The target was [ribosomal protein bS18]-alanine N-acetyltransferase from Gammaproteobacteria.

Target sequence: MMPISLMSIEHLDKIHKIDQETNPSPWSFENLKSSLEVGHHGLVSLKNDKVIGFAMFSALPPECHILNIAVDKEYQGMGEGSLLLKYVLKQSKAMRIKKISLEVRINNLKAINFYKSFGFTEDAIRDKYYPGNPREDALLMSTAI

Starting minibinder sequence: MSPEAKRLIRLLIKALRVENEGPREFNRSIERFERRIIRRLREELGPEEFERAMRYAEREARR

Backbone model:
Amino acid sequence: MMPISLMSIEHLDKIHKIDQETNPSPWSFENLKSSLEVGHHGLVSLKNDKVIGFAMFSALPPECHILNIAVDKEYQGMGEGSLLLKYVLKQSKAMRIKKISLEVRINNLKAINFYKSFGFTEDAIRDKYYPGNPREDALLMSTAI
Amino acid sequence: MSPEAKRLIRLLIKALRVENEGPREFNRSIERFERRIIRRLREELGPEEFERAMRYAEREARR
């Protein structure tokens, strides 16, 4: 069993590495640090005290926006993403959040199906949202809680 | 001014200081957070107080 803990500054080096390896448009270390410092929230998944996954989300009741959920490539397919999302939902409910939203790349069918399995529904498409050649649309998704 | 309004102003100052400092997705996350804070401040403050808070936050963010 892998515990979920609150994200803190000491986790950012490993989080940055996971982000670099999993995110088509990765954030810099300073972007990750700034997100925590401005008041966004984070959770980490730990195995033997090593960070193997993380979630970052921006919560200001009654709304929450998931910024990223990622799992180290070596630990993917083992339910860690689901566990991280379950804890985001749990913490959001405790904060009296009523709606959680996110964006996902329109072609990322795995992530879309993942969020649908947690009750997220499709809200809208944002044209040419993600950088690239060609640029990629975003699917906006949300769930009431 | 209420403690909640003061907290929201501090958050707004922090967000304004880092806006436009990252890739598009980071910048959008900060902009979304700013919009939520501003909406809450508009709900917490009257029009005159809101305008003063916005000018104060913008000034402080530039320091």

All structures and binding outcomes were predicted by computation, and none was measured.

## Mutant 1: Arg40→Tyr

The Arg40→Tyr variant showed essentially unchanged predicted binding. In helix 2 of the binder, Arg40 had hydrogen-bonded to the backbone of target Pro61, whereas tyrosine found no lasting partner. That bond therefore appeared dispensable, and the starting design remained the incumbent.

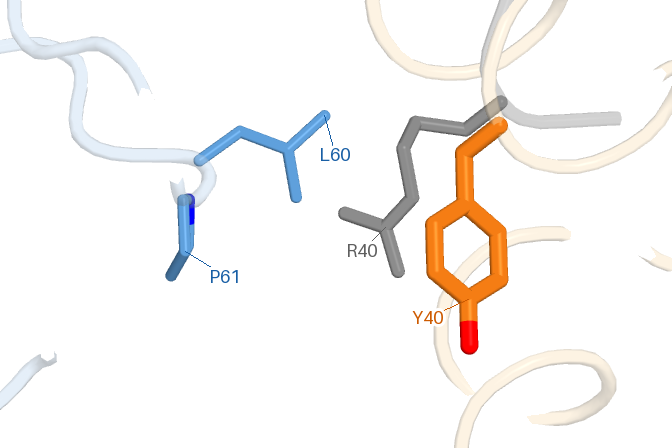
Arg40→Tyr beside target Leu60 and Pro61, with the old side chain in gray, the new one in orange and target residues in blue. These views use one predicted model apiece and draw its polar contacts as dashes; the discussion ignores those that don't recur across predictions.

## Mutant 2: Phe33→His

Our calculations indicated that Phe33→His was neutral toward complex formation. Histidine preserved this helix 2 position's contacts with target Val38 and His40 and added a hydrogen bond to the Val38 backbone. The cost of burying a more polar ring may have offset the new bond, and the edit was not adopted.

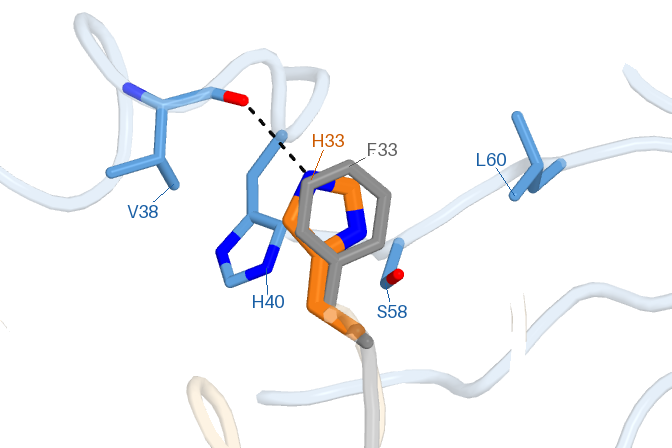
Phe33→His among target Val38, His40, Ser58 and Leu60.

## Mutant 3: Ile30→Val

When the binder was modified through Ile30→Val, its predicted affinity fell. Ile30, in helix 2, had only grazed target Val38 and His40, and the shorter valine made no sustained contact. Even this marginal filling of space seemed useful, so isoleucine was retained.

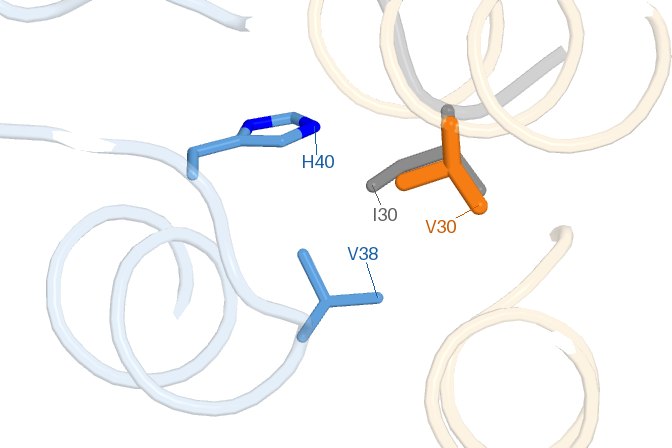
Ile30→Val near target Val38 and His40.

## Mutant 4: Arg36→Glu

The Arg36→Glu variant showed poorer predicted binding. From helix 2, Arg36 had formed a salt bridge with target Glu63 and a hydrogen bond to the backbone of target Ser58. Glutamate lost both and placed a negative charge beside Glu63, whose salt bridge with binder Arg39 also disappeared. Charge repulsion was the likely cause, and the edit was discarded.

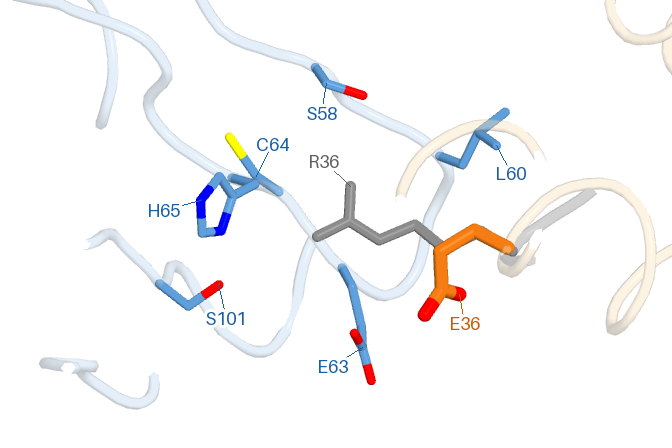
Arg36→Glu with target Ser58, Leu60, Glu63 and His65.

## Mutant 5: Ile37→Leu

Calculations indicated that Ile37→Leu neither favored nor disfavored the complex. Leucine at this helix 2 site rested against target Leu60, which isoleucine had scarcely reached, but binder Leu8 lost its own contact with that residue. One hydrophobic contact had apparently been traded for another, and the incumbent stood.

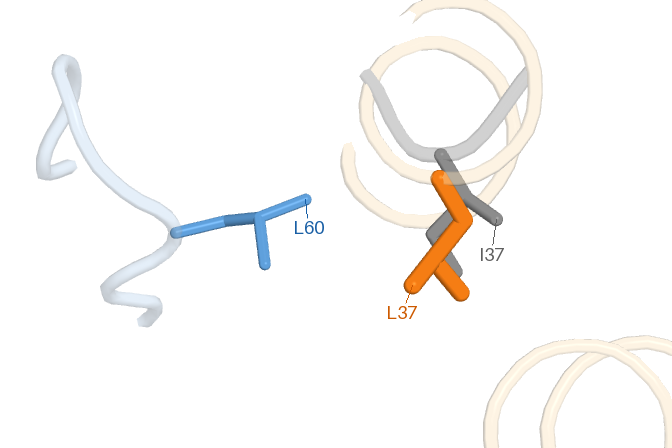
Ile37→Leu next to target Leu60.

## Mutant 6: Arg36→Lys

With the binder modified through Arg36→Lys, modelled affinity held steady. Lysine, also long and positively charged, kept the packing and salt bridge with target Glu63 but lacked the hydrogen bond to the target Ser58 backbone. That bond seemed to contribute little, and the incumbent was unchanged.

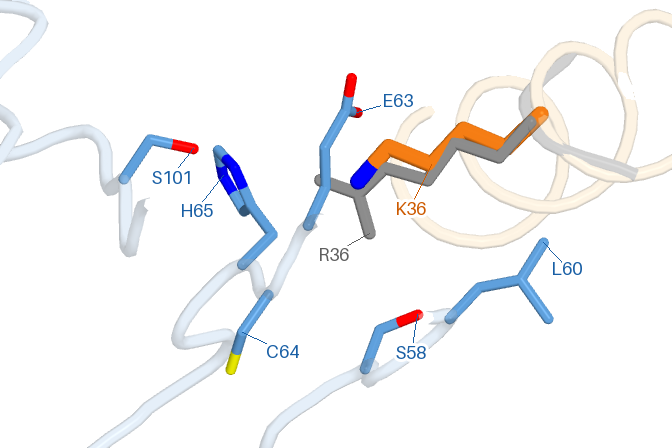
Arg36→Lys with target Ser58, Glu63 and neighboring residues.

## Mutant 7: Glu25→Arg

The Glu25→Arg variant showed weaker computed binding. Glu25, early in binder helix 2, had lain against target Tyr130, whereas arginine hydrogen-bonded to the backbone of target Pro26. Binder Arg32 also came near the like charge of target Arg126. Either the loss of the acidic side chain or these rearrangements could have been responsible, and glutamate was kept.

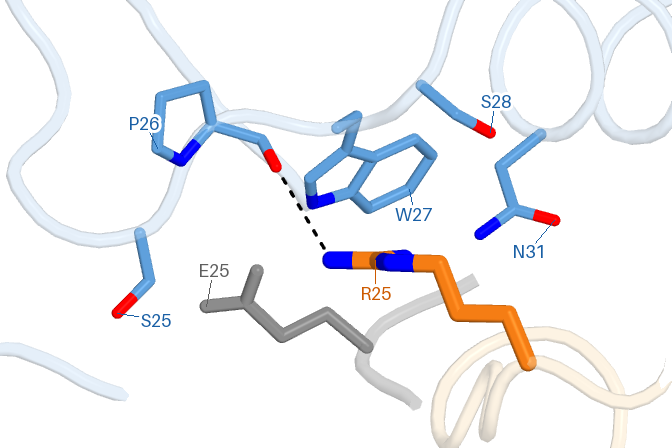
Glu25→Arg near target Pro26, Trp27 and Asn31, with the old binder superimposed on the new pose.

## Mutant 8: Glu25→Tyr

Our calculations indicated that Glu25→Tyr strongly disfavored complex formation. Tyrosine gave up the contact with target Tyr130 and only brushed target Asn31, while neighboring binder Phe26 lost target Trp27 and Asn31. The bulky ring appeared to unseat this end of the helix, despite new contacts from binder Ser29 to target Trp27 and Leu67. The edit was rejected.

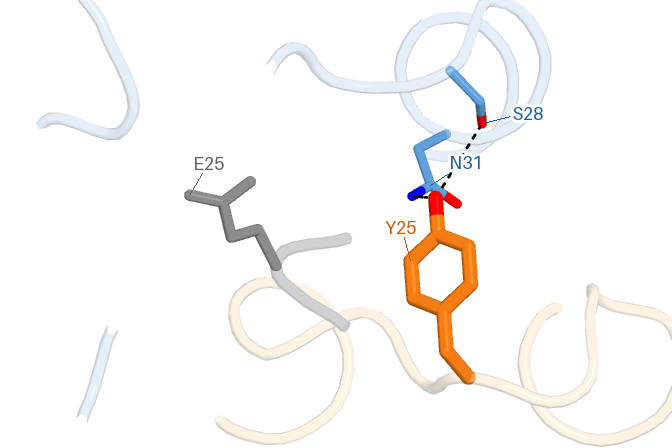
Glu25→Tyr near target Ser28 and Asn31, with the old binder overlaid on the new pose.

## Mutant 9: Phe26→Ile

Modifying the binder through Phe26→Ile lowered its expected affinity. The phenyl ring in helix 2 had nestled against target Trp27, Asn31 and Ser34, but isoleucine made only a glancing contact with Asn31. Binder Glu25 also parted from target Tyr130. A smaller, branched side chain probably could not cover the same surface, so Phe26 stayed.

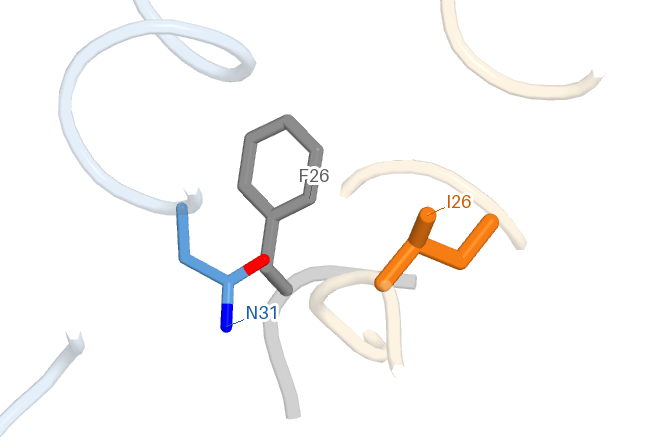
Phe26→Ile beside target Asn31, with the old binder superimposed on the new pose.

## Mutant 10: Ile30→Met

The Ile30→Met variant showed poorer modelled binding. Methionine engaged target Val38 and His40 more fully than isoleucine had, yet binder Leu8 lost target Leu60 and binder Phe26 lost target Ser34. Together with the valine result, this suggested that isoleucine's size and shape best suited the surrounding interface, and it was retained.

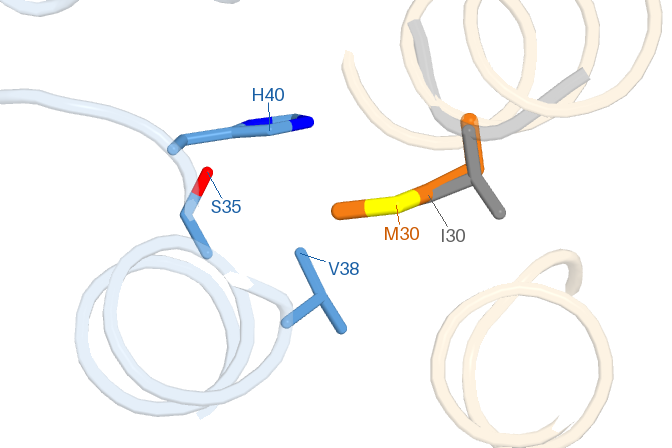
Ile30→Met with target Ser35, Val38 and His40.

## Mutant 11: Glu25→Leu

According to our calculations, Glu25→Leu disfavored association with the target. Leucine maintained the contact with target Tyr130 and added one with Tyr129, so lost packing did not explain the decline. The carboxylate itself may have mattered, and the edit was set aside.

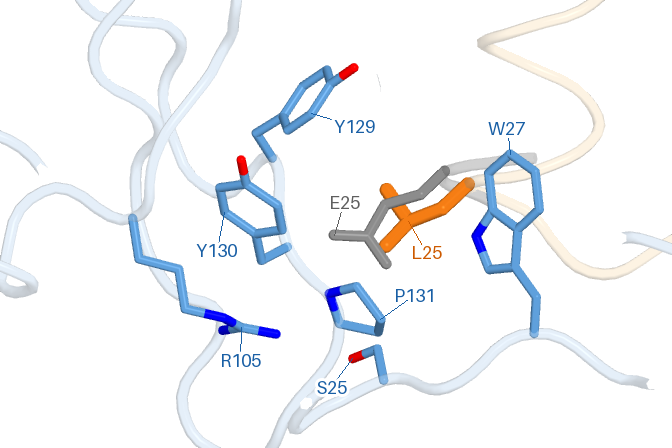
Glu25→Leu among target Trp27, Arg105, Tyr129 and Tyr130.

## Mutant 12: Arg36→Pro

When the binder was modified through Arg36→Pro, its predicted affinity fell sharply. Arginine had engaged target Ser58 and Glu63, but the mutant could not be placed reliably on the target, leaving its contacts unknown. Proline lacks the backbone amide hydrogen used in helical bonding and probably disrupted helix 2. The edit was discarded.

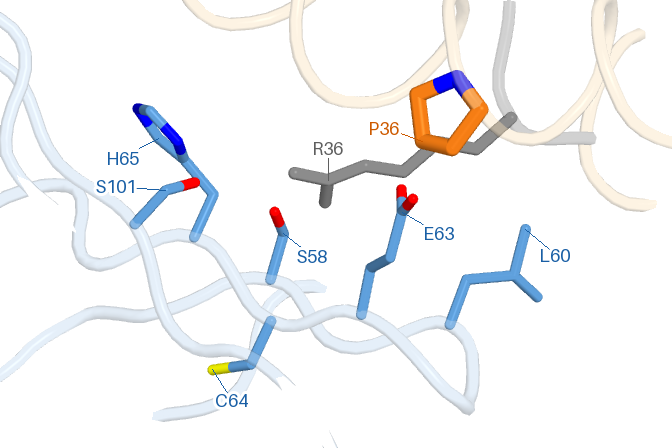
Arg36→Pro with target Ser58, Leu60, Glu63 and His65.

## Mutant 13: Leu11→Asn

The Leu11→Asn variant showed better predicted binding. In binder helix 1, leucine had just reached target Val38, and asparagine made similarly faint contact with Val38 and Gly39. These contacts hardly explained the gain, although binder Ile30 now settled against target Val38, suggesting an indirect effect. This mutant became the incumbent.

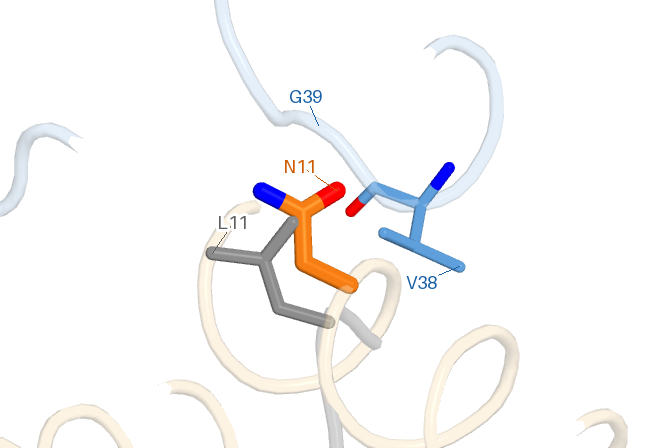
Leu11→Asn near target Val38 and Gly39.

## Mutant 14: Phe26→Gln

Our calculations indicated that Phe26→Gln greatly disfavored complex formation. In the incumbent, the ring contacted target Trp27, Asn31, Ser34 and Ser35, whereas glutamine made only a backbone hydrogen bond to Asn31. The binder shifted on the target, and its Glu25 left target Tyr130. As with isoleucine, removing the aromatic ring appeared to remove an anchor, and the edit was rejected.

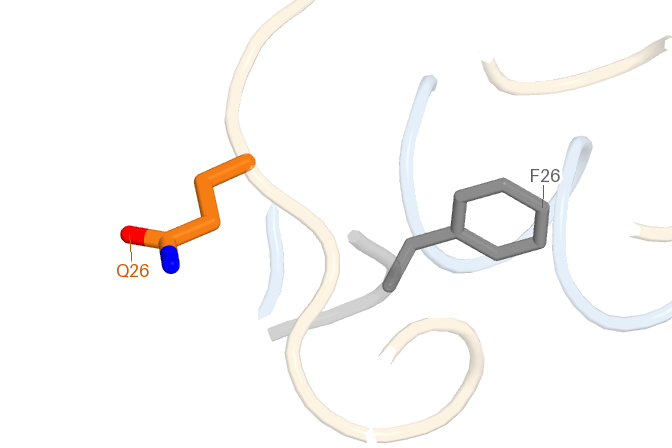
Phe26→Gln with the old binder overlaid on the new pose and no target residue near enough to be drawn.

## Mutant 15: Arg24→Glu

With the binder modified through Arg24→Glu, computed affinity rose. At the start of helix 2, Arg24 had sat close to the like charge of target Arg135. Glutamate formed a salt bridge with that residue and leaned against target Pro131, while binder Arg28 gained a hydrogen bond to the target Tyr129 backbone. Turning repulsion into attraction plausibly explained the gain, and Glu24 joined Asn11 in the incumbent.

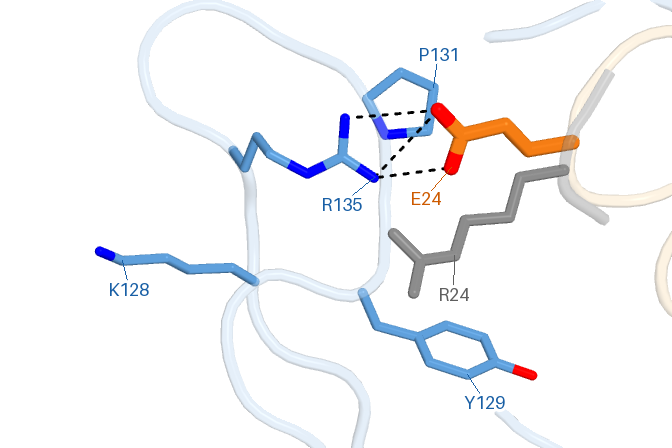
Arg24→Glu with target Lys128, Tyr129, Pro131 and Arg135.

## Mutant 16: Glu25→Met

The Glu25→Met variant showed poorer predicted binding. Methionine extended the contact with target Tyr130 to Tyr129 and Pro131, but binder Arg28 lost a hydrogen bond to Tyr129 and binder Glu21 lost one to target Asn31. Basic, aromatic and aliphatic replacements had all fared worse, pointing to a preference for negative charge here. Glu25 was kept.

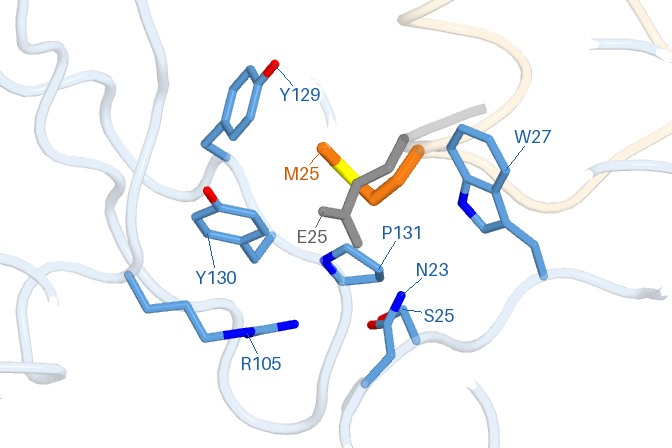
Glu25→Met among target Arg105, Tyr129, Tyr130 and Pro131.

## Mutant 17: Asn11→Trp

Calculations indicated that Asn11→Trp disfavored the complex. Tryptophan exchanged asparagine's light contacts with target Val38 and Gly39 for packing against target Leu60, and binder Phe33 lost its contact with Gly39. The large indole may have hindered the seating of helix 2, consistent with asparagine also outperforming leucine. Asn11 stayed.

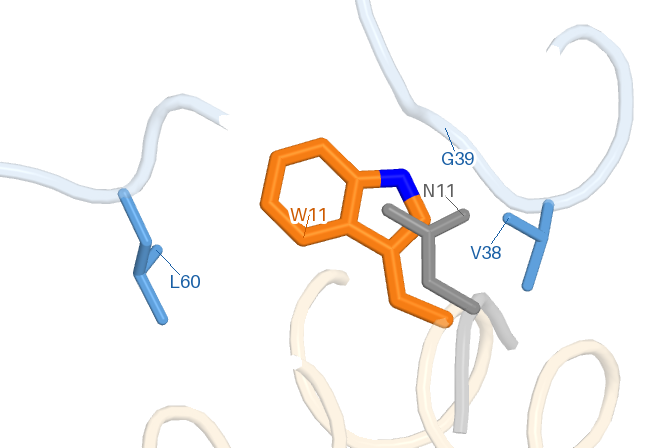
Asn11→Trp near target Val38, Gly39 and Leu60.

## Mutant 18: Phe33→His and Arg36→Met

When the binder was modified through Phe33→His and Arg36→Met together, its predicted affinity rose. His33 kept target Val38 and His40, exchanged Gly39 for Leu60, and hydrogen-bonded to target Ser58 and the Val38 backbone. Met36 surrendered the salt bridge with target Glu63 but lay along Ser58, Ala59, Leu60 and Glu63. Binder Lys14 and Ile37 gained contacts with target Glu37 and Leu60, respectively.

Phe33→His alone had been neutral in the starting design, and Arg36→Met was never tested alone, so neither could be credited separately. The flexible, uncharged methionine may have complemented the histidine's polar contacts. Both edits were carried forward.

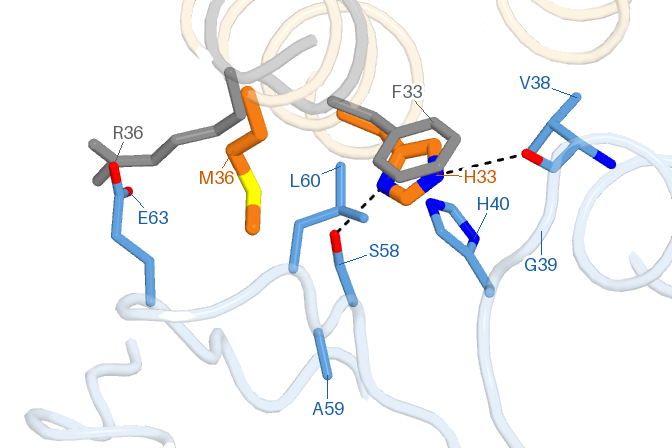
Phe33→His and Arg36→Met with target Val38, His40, Ser58, Ala59, Leu60 and Glu63.

## Final design and target preferences

The best design combined Leu11→Asn, Arg24→Glu, Phe33→His and Arg36→Met. It was predicted to bind far better than the starting design, and its interface was modelled with confidence.

Final sequence: MSPEAKRLIRNLIKALRVENEGPEEFNRSIERHERMIIRRLREELGPEEFERAMRYAEREARR

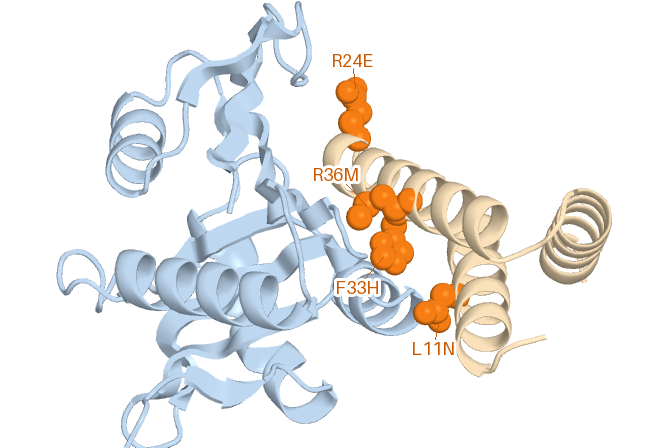
The final complex, with the target in pale blue, the binder in pale orange and the side chains that differ from the start as orange spheres.

The predictions favored an interface carried mainly by binder helix 2. It began with glutamates at positions 24 and 25, which in the final model formed salt bridges with target Arg135 and Arg105, respectively. Phenylalanine was preferred at 26, against target Trp27, Asn31 and Ser34, and isoleucine at 30, against target Val38. Histidine at 33 paired with methionine at 36 suited the surface around target Ser58 and Leu60. In helix 1, the small, polar asparagine was favored at 11. Binder Arg28, Arg32 and Arg39 engaged target Tyr129, Glu103 and Glu63, respectively, although their importance was not tested.

The predictions argued against positive charge at binder position 24, replacement of Glu25 or Phe26, a shorter or longer side chain at 30, glutamate or proline at 36, and hydrophobic bulk at 11. Added packing alone was an unreliable guide, particularly when it cost a complementary charge or contacts elsewhere.